# A minibinder against a streptococcal conjugal transfer protein

The starting design was a 65-residue minibinder that lay along a strand of its target, a conjugal transfer protein from Streptococcus.

Target sequence: MKLIDDTETESEEKEDLDSFLNLFFTNYTTNQENLDLLAKDISALENTTYKSLDYSYYKSDGKKVMAFAQVTFEIAGNTHSENFTLSLQPKDESYFVQSLKHTIPKNYTKTNTTKGDTK

Starting binder sequence: GELDLEGKSAEEIEAILEENGYRLLMIIEPVTEEEVEFFADFFKDEDVELAYDRTENNLVIFEPL

A model of the two together, with the target as the first chain:
């Protein structure tokens, strides 16, 4: 699969984008008021704890960034991974989430042999 | 071949695609008809195909095997 074999994401840019996604998902599960500063019309989750950003990949067209992310949440003592596609717009030396979509990737995590299992 | 992916589960979609020489890359949901054009433009230079399901409001992205 070559969907995310894009070399346009530099290590510094990836670090900034990963940091932003961690900020976003933290507020997505804890604080609607802060989330409103980071995103357009996204409602915070209830009774959900953000655990980690497990995988991220970014593709830019020069004006917008599309992010593909796998994260781990905890709900009622159980953890599960969720995959998202986010549309990000650069704003004020940071980013703003224009949309958040669920993603069901077959190959997003499949051949990373250090994990071992197909989900 | 003709692909009938509308109204199918992710597992059914994957099976149909594999039978027809494709690999499922991802399913994005929910996607409006207006948003399909954004994704199509964003992926236009990739060797992938898009199929939109109006019933489930999801977008299926797949590639040749």
């Amino acid at each position: 699969m070559k969907l995310i074999d894009d070399t346009e994401t530099e290590s510094e840019e990836k670090e900034d984008l990963d940091s932003f996604l961690n900020l976003f998902f933290t507020n997505y599960t804890t604080n609607q008021e802060n989330l409103d500063l980071l995103a357009k019309d996204i409602s915070a989750l209830e009774n959900t704890t953000y655990k980690s950003l497990d995988y991220s990949y970014y593709k830019s067209d020069g004006k917008k960034v599309m992010a593909f992310a796998q994260v781990t949440f905890e709900i009622a003592g159980n953890t599960h991974s969720e995959n998202f596609t986010l549309s990000l717009q650069p704003k004020d030396e940071s980013y703003f989430v224009q949309s958040l979509k669920h993603t069901i990737p077959k190959n997003y995590t499949k051949t990373n042999t250090t994990k071992g299992d197909t989900k | 071949g003709e692909l009938d992916l509308e109204g199918k589960s992710a597992e059914e979609i994957e099976a149909i695609l594999e039978e027809n020489g494709y690999r499922l890359l991802m399913i994005i949901e929910p996607v409006t008809e207006e948003e399909v054009e954004f994704f199509a433009d964003f992926f236009k230079d990739e060797d992938v195909e898009l199929a939109y399901d109006r019933t489930e409001n999801n977008l299926v992205i797949f590639e040749p095997l």

The binder's first strand paired with the target through backbone hydrogen bonds, from binder L25, I27 and E29 to target K106, I104 and H102. Its second helix gathered F39, F42 and F43 around target M66, while binder E14, E35 and E46 formed salt bridges with target K106, K101 and K59, respectively.

All structures and all effects on binding described here were computed, not measured. Each step mutated the parent, meaning the best design up to that point, and was judged against it.

## The salt bridges and the paired strand

The first step, E46D, gave much better predicted binding. This binder loop residue kept its salt bridge with target K59 and now also rested against target L3, while binder F43 gained contact with K59. The shorter acid may have let the loop settle closer to the target. The variant became the parent.

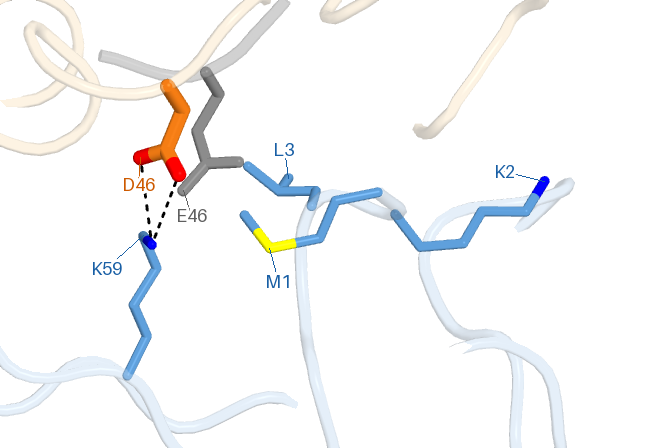
E46D beside target M1, K2, L3 and K59, with the old side chain in gray, the new one in orange and target residues in blue. Throughout, dashed lines are the polar contacts of just the one model drawn; the discussion ignores those that don't recur across predictions.

The I28Y and E63Q variant showed sharply reduced binding in the prediction and was dropped. In the parent, I28 on the first strand lay against target T85 and K101, and E63 on the third strand only grazed target M1 and K2. The variant could not be placed reliably, so crowding by the larger tyrosine is only a possible explanation.

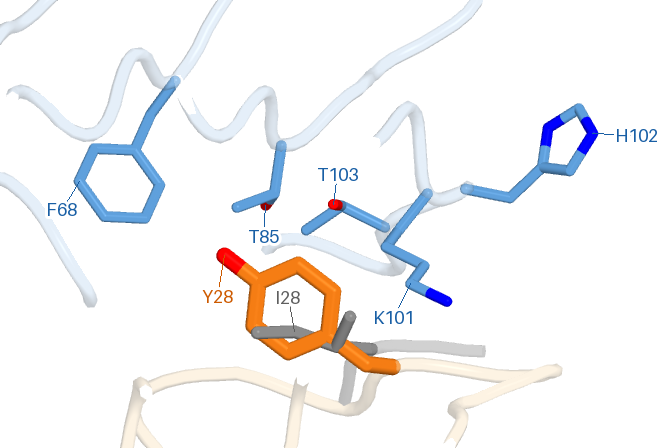
I28Y laid onto the earlier design's pose, with target F68, T85, K101, H102 and T103.

E14R with E35F seemed to hurt modelled binding badly. The salt bridges from the binder's helices to target K106 and K101 disappeared, and the binder took a different pose, with R14 reaching target T7 and E8, and F35 lying on target Y55 and F68. These new contacts apparently did not make up for the old arrangement, and the parent stood.

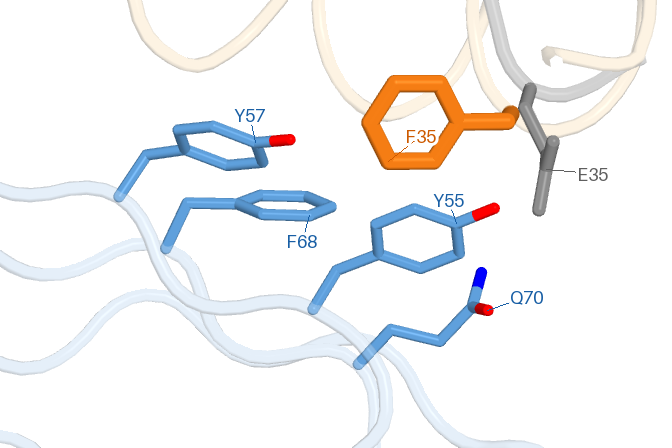
E35F with target Y55, Y57, F68 and Q70, the old binder laid onto the new pose.

Compared with the parent, the F43I and E63D variant was predicted to be a far weaker binder. Binder F43 had spanned target L3, K59, M66 and F68, whereas isoleucine reached only L3. Binder D46 also lost its contact with L3, and D63 had no lasting partner. Losing the broad aromatic ring seems the likelier cause, though the mutations were not separated. Neither was kept.

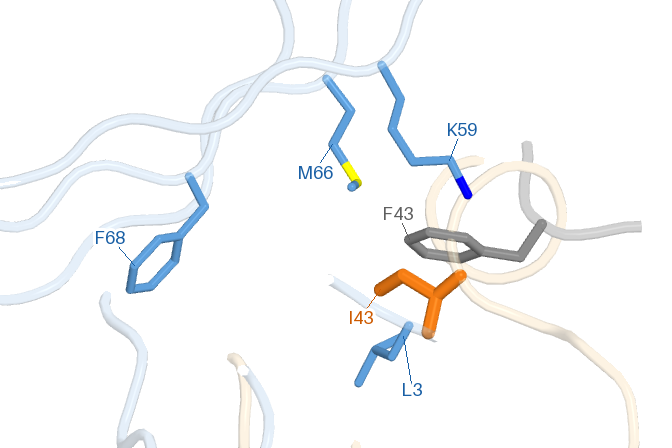
F43I among target L3, K59, M66 and F68.

## The backbone pairing

For I27W with E29Y, the forecast was much worse binding. Binder I27 and E29 had both hydrogen-bonded to and leaned against their partners, target I104 and H102. Large rings might disturb such close pairing, but no dependable pose emerged to show it, and the variant was set aside.

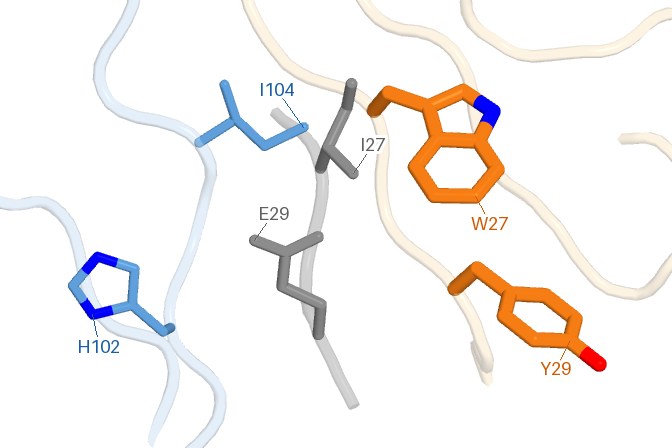
I27W and E29Y with target H102 and I104.

The L24Y variant also showed greatly reduced computed binding and was discarded. Binder L24, near the start of the paired strand, had touched target K106 and made a backbone hydrogen bond to target N107. The site may suit a compact aliphatic side chain better than a phenol ring, although the variant's placement was too uncertain to confirm this.

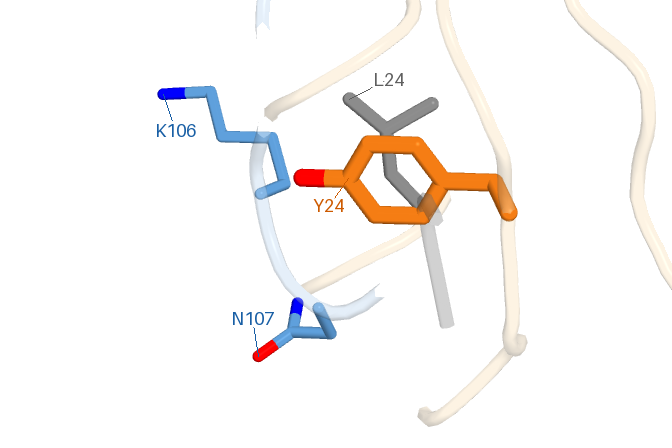
L24Y laid onto the earlier design's pose, beside target K106 and N107.

## The second helix and the loops

F39Y with L65Q appeared to help predicted binding, and both were carried forward. Tyrosine preserved the second helix's contact with target M66 while adding a hydroxyl group. At the binder's C terminus, neither leucine nor the more polar glutamine engaged the target steadily. The contacts did not explain the gain or assign it to either mutation.

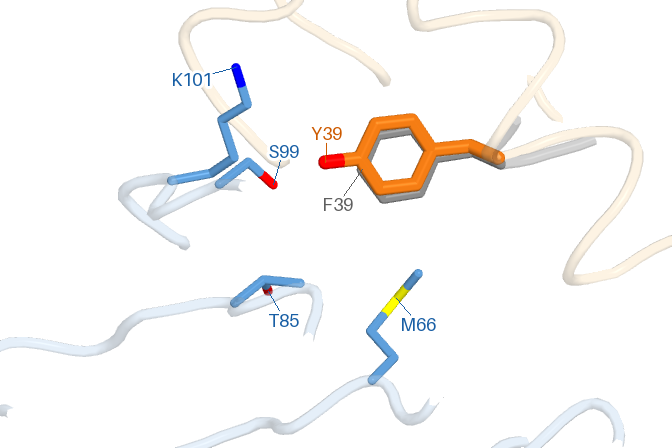
F39Y with target M66, T85, S99 and K101.

Adding P30R and D47G made a binder predicted to be stronger still, and it became the parent. Binder residue 30 kept its backbone hydrogen bond to target K101, and residue 47 stayed free of the target. Elsewhere, binder E29 picked up contact with target I104, and binder F43 regained contact with target F68. Both mutations could loosen their loops and let neighbours adjust, but their separate effects were unknown.

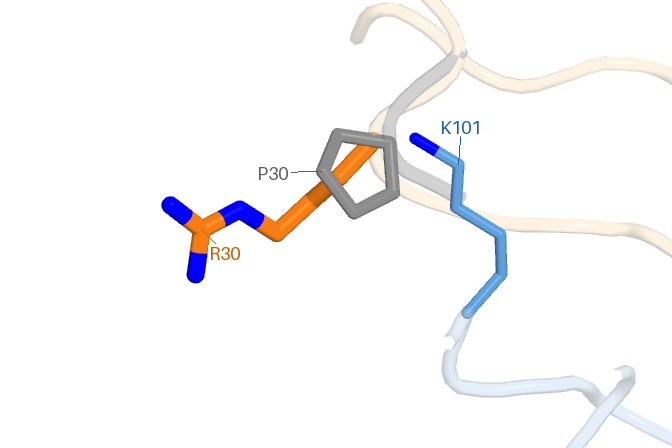
P30R beside target K101.

The prediction for E56N with N58A was essentially no change. These binder positions, in a loop and the third strand, made no persistent target contact before or after, which probably explains the indifference. The parent was retained.

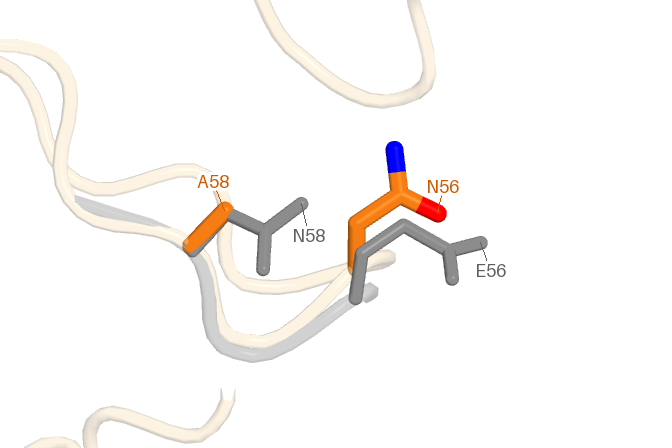
E56N and N58A, with no target residue close enough to be drawn.

## The patch around target T85

The I28A variant showed reduced binding in the model and was not kept. Binder I28 had covered target T85 and K101, whereas alanine merely brushed target H102 and T103. Because this mutation came alone, it suggested that the branched side chain usefully filled space that a methyl group could not.

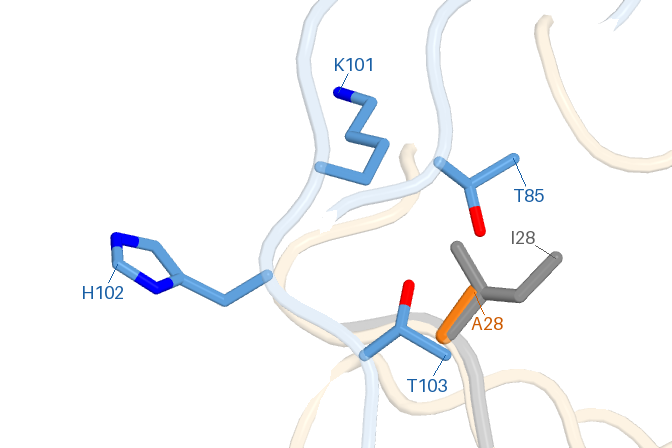
I28A with target T85, K101, H102 and T103.

R23K with I28N likewise seemed to hurt predicted binding and was dropped. Binder residue 23 still lay against target N107, and N28 exchanged isoleucine's packing for hydrogen bonds to target T85 and T103. Binder V31 gained contact with target K101, but binder M26 lost target L3. An amide must shed water to enter an interface, and its new hydrogen bonds may not have repaid that cost.

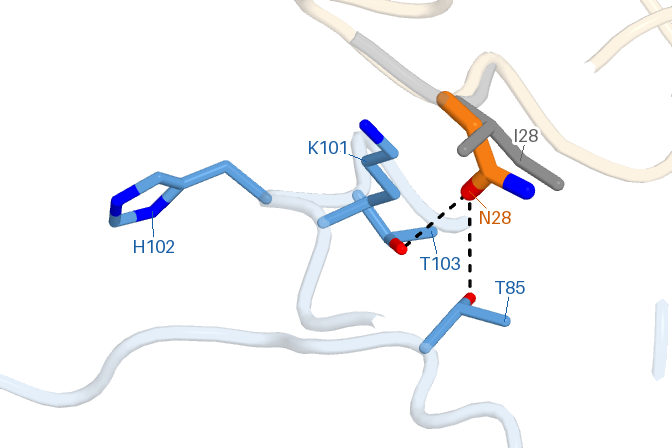
I28N with target T85, K101, H102 and T103.

## The binder's N terminus, first helix and first strand

As a variant of the parent, E2Y was expected to bind about equally well. Neither glutamate nor tyrosine at this binder loop position held on to the target, so the ring apparently had nothing to add. It was not adopted.

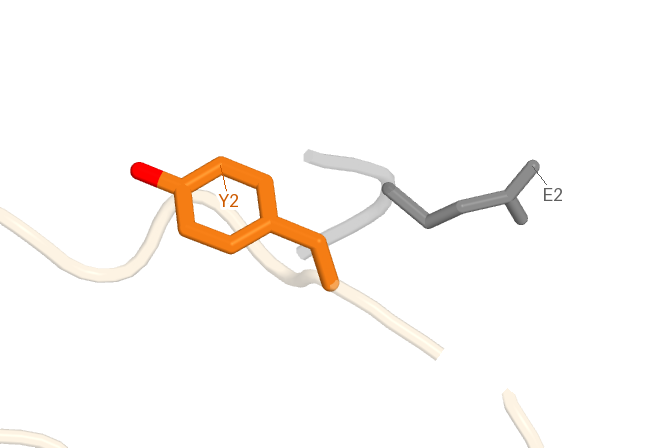
E2Y, the old binder laid onto the new pose, with no target residue close enough to be drawn.

For E14M with I27P, the computed result was far worse binding, and the parent stayed. Methionine could not preserve binder E14's salt bridge to target K106. Proline lacks an amide hydrogen and fits strands poorly, so it could have broken the pairing with target I104. With no trustworthy pose, both explanations remained inferences.

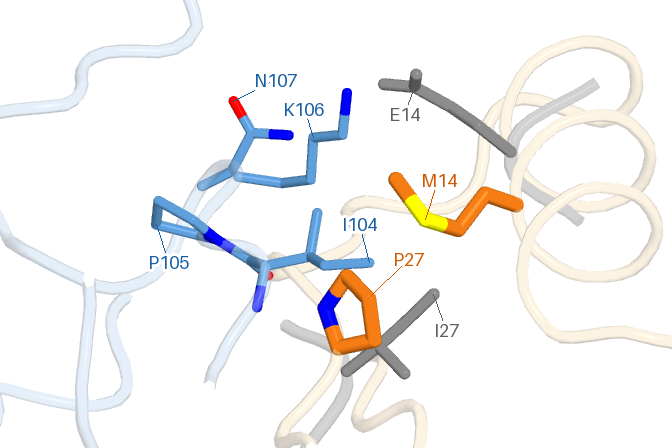
I27P and E14M laid onto the earlier design's pose, with target I104, P105, K106 and N107.

The E14D variant showed practically unchanged predicted binding. Aspartate gave up glutamate's packing against target K106 but kept the salt bridge, suggesting that charge mattered more here than length. The parent kept E14.

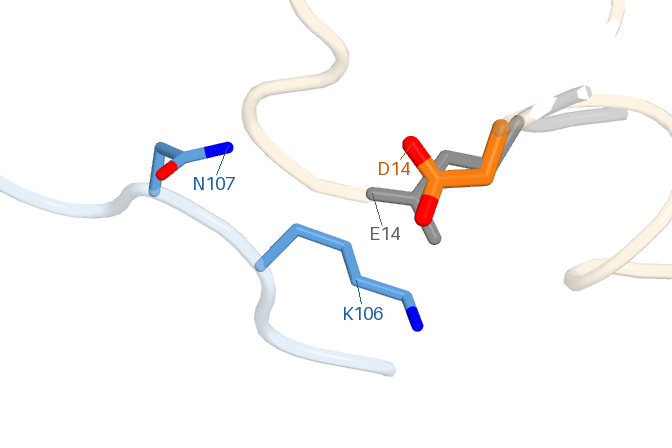
E14D beside target K106 and N107.

M26K looked severely damaging to modelled binding and was rejected. From the middle of the paired strand, binder M26 had nestled among target L3, F68, T103 and Y108. Lysine retained only T103, and the pose shifted, parting binder L25, I27 and F38 from target N107, I104 and M66, respectively. This largely nonpolar site probably could not accommodate a charge.

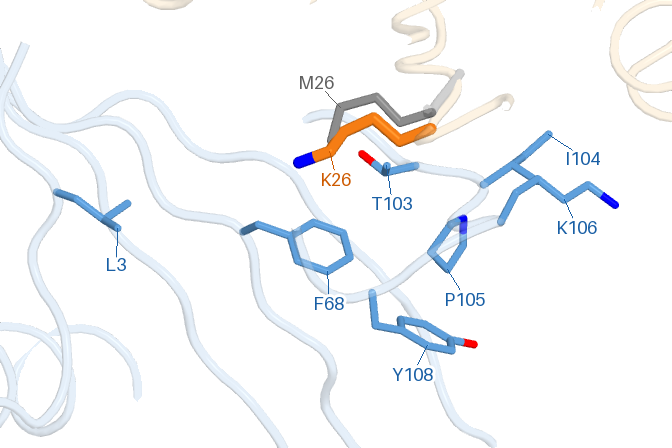
M26K with target L3, F68, T103, I104, P105, K106 and Y108.

## The target's N terminus and the surface around its M66

With G47E and E63K, the parent became a weaker binder by prediction, so neither mutation was kept. Binder residue 47 still had no stable partner, K63 lost glutamate's faint touch on target M1 and K2, and binder F42 gained contact with target K64. Lost loop flexibility or a positive charge near target K2 could have contributed, but the contacts did not settle the matter.

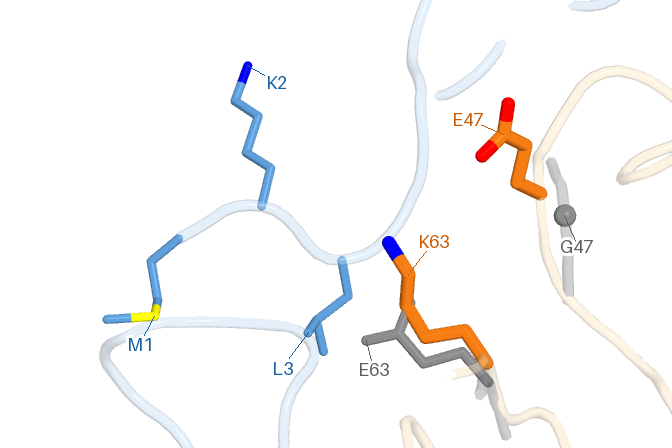
E63K and G47E with target M1, K2 and L3.

The outlook for Y39Q with F43I was much worse predicted binding, and the pair was discarded. It removed the binder ring at 39 that lay on target M66, along with the ring at 43 that spanned target L3, K59, M66 and F68. No reliable pose resulted. The outcome agreed with the earlier loss involving F43I, again without isolating that mutation.

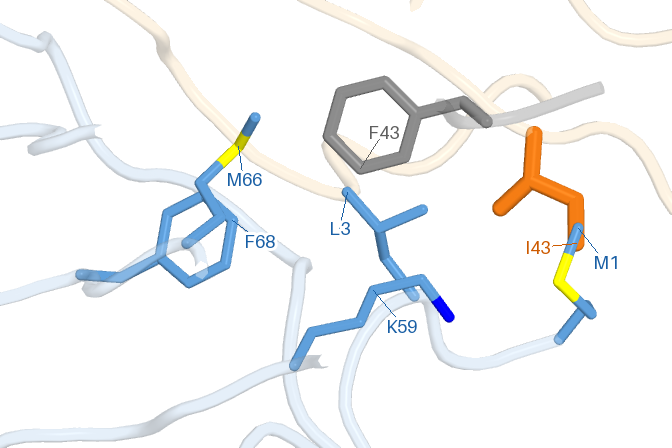
F43I laid onto the earlier design's pose, with target M1, L3, K59, M66 and F68.

The Y39W and G47M variant showed steeply reduced computed binding and was not retained. Tryptophan reached beyond target M66 to T85 and S87, but binder F43 lost target M66 and F68, and binder M47 found no steady contact. The larger ring may have displaced F43, or replacing glycine may have strained the loop. Both variants that removed G47 fared worse, though each carried another mutation.

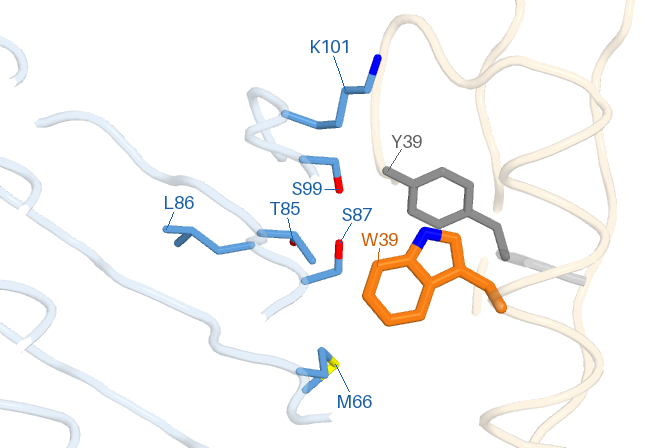
Y39W with target M66, T85, L86, S87, S99 and K101.

## The whole interface

The best design carried E46D, F39Y, L65Q, P30R and D47G. It was predicted to bind far better than the starting design, and its interface was modelled with confidence.

Final binder sequence: GELDLEGKSAEEIEAILEENGYRLLMIIERVTEEEVEFYADFFKDDGVELAYDRTENNLVIFEPQ

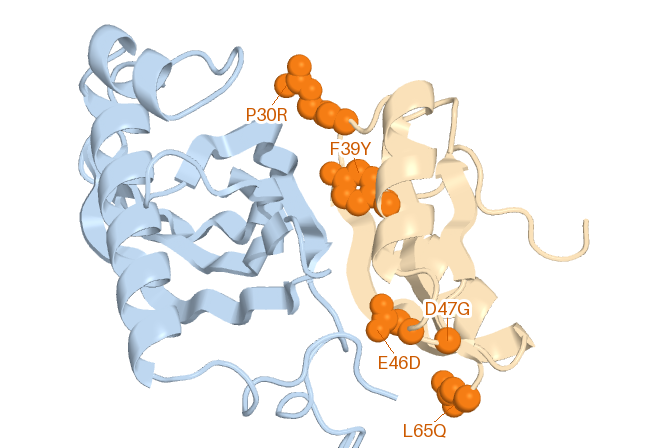
The final complex, with the target in pale blue, the binder in pale orange and side chains that differ from the start as orange spheres.

The predictions favored a binder strand, running from L24 to E29, whose backbone paired with the target between H102 and N107. Along it they favored moderately sized nonpolar side chains: leucine at 24, methionine at 26 facing target L3 and F68, and isoleucine at 28 over target T85. They also favored an aromatic helix face around target M66, built from binder F38, Y39, F42 and F43. Acids met the surrounding target lysines, with either glutamate or aspartate at binder 14 for K106, glutamate at 35 for K101, and preferably aspartate at 46 for K59.

Single mutations argued against lysine at binder 26, tyrosine at 24 and alanine at 28. Paired mutations warned, less directly, against proline or bulky rings in the paired strand, a polar residue at 28, removal of the helix salt bridges, tryptophan at 39, and loss of either the ring at 43 or the glycine at 47.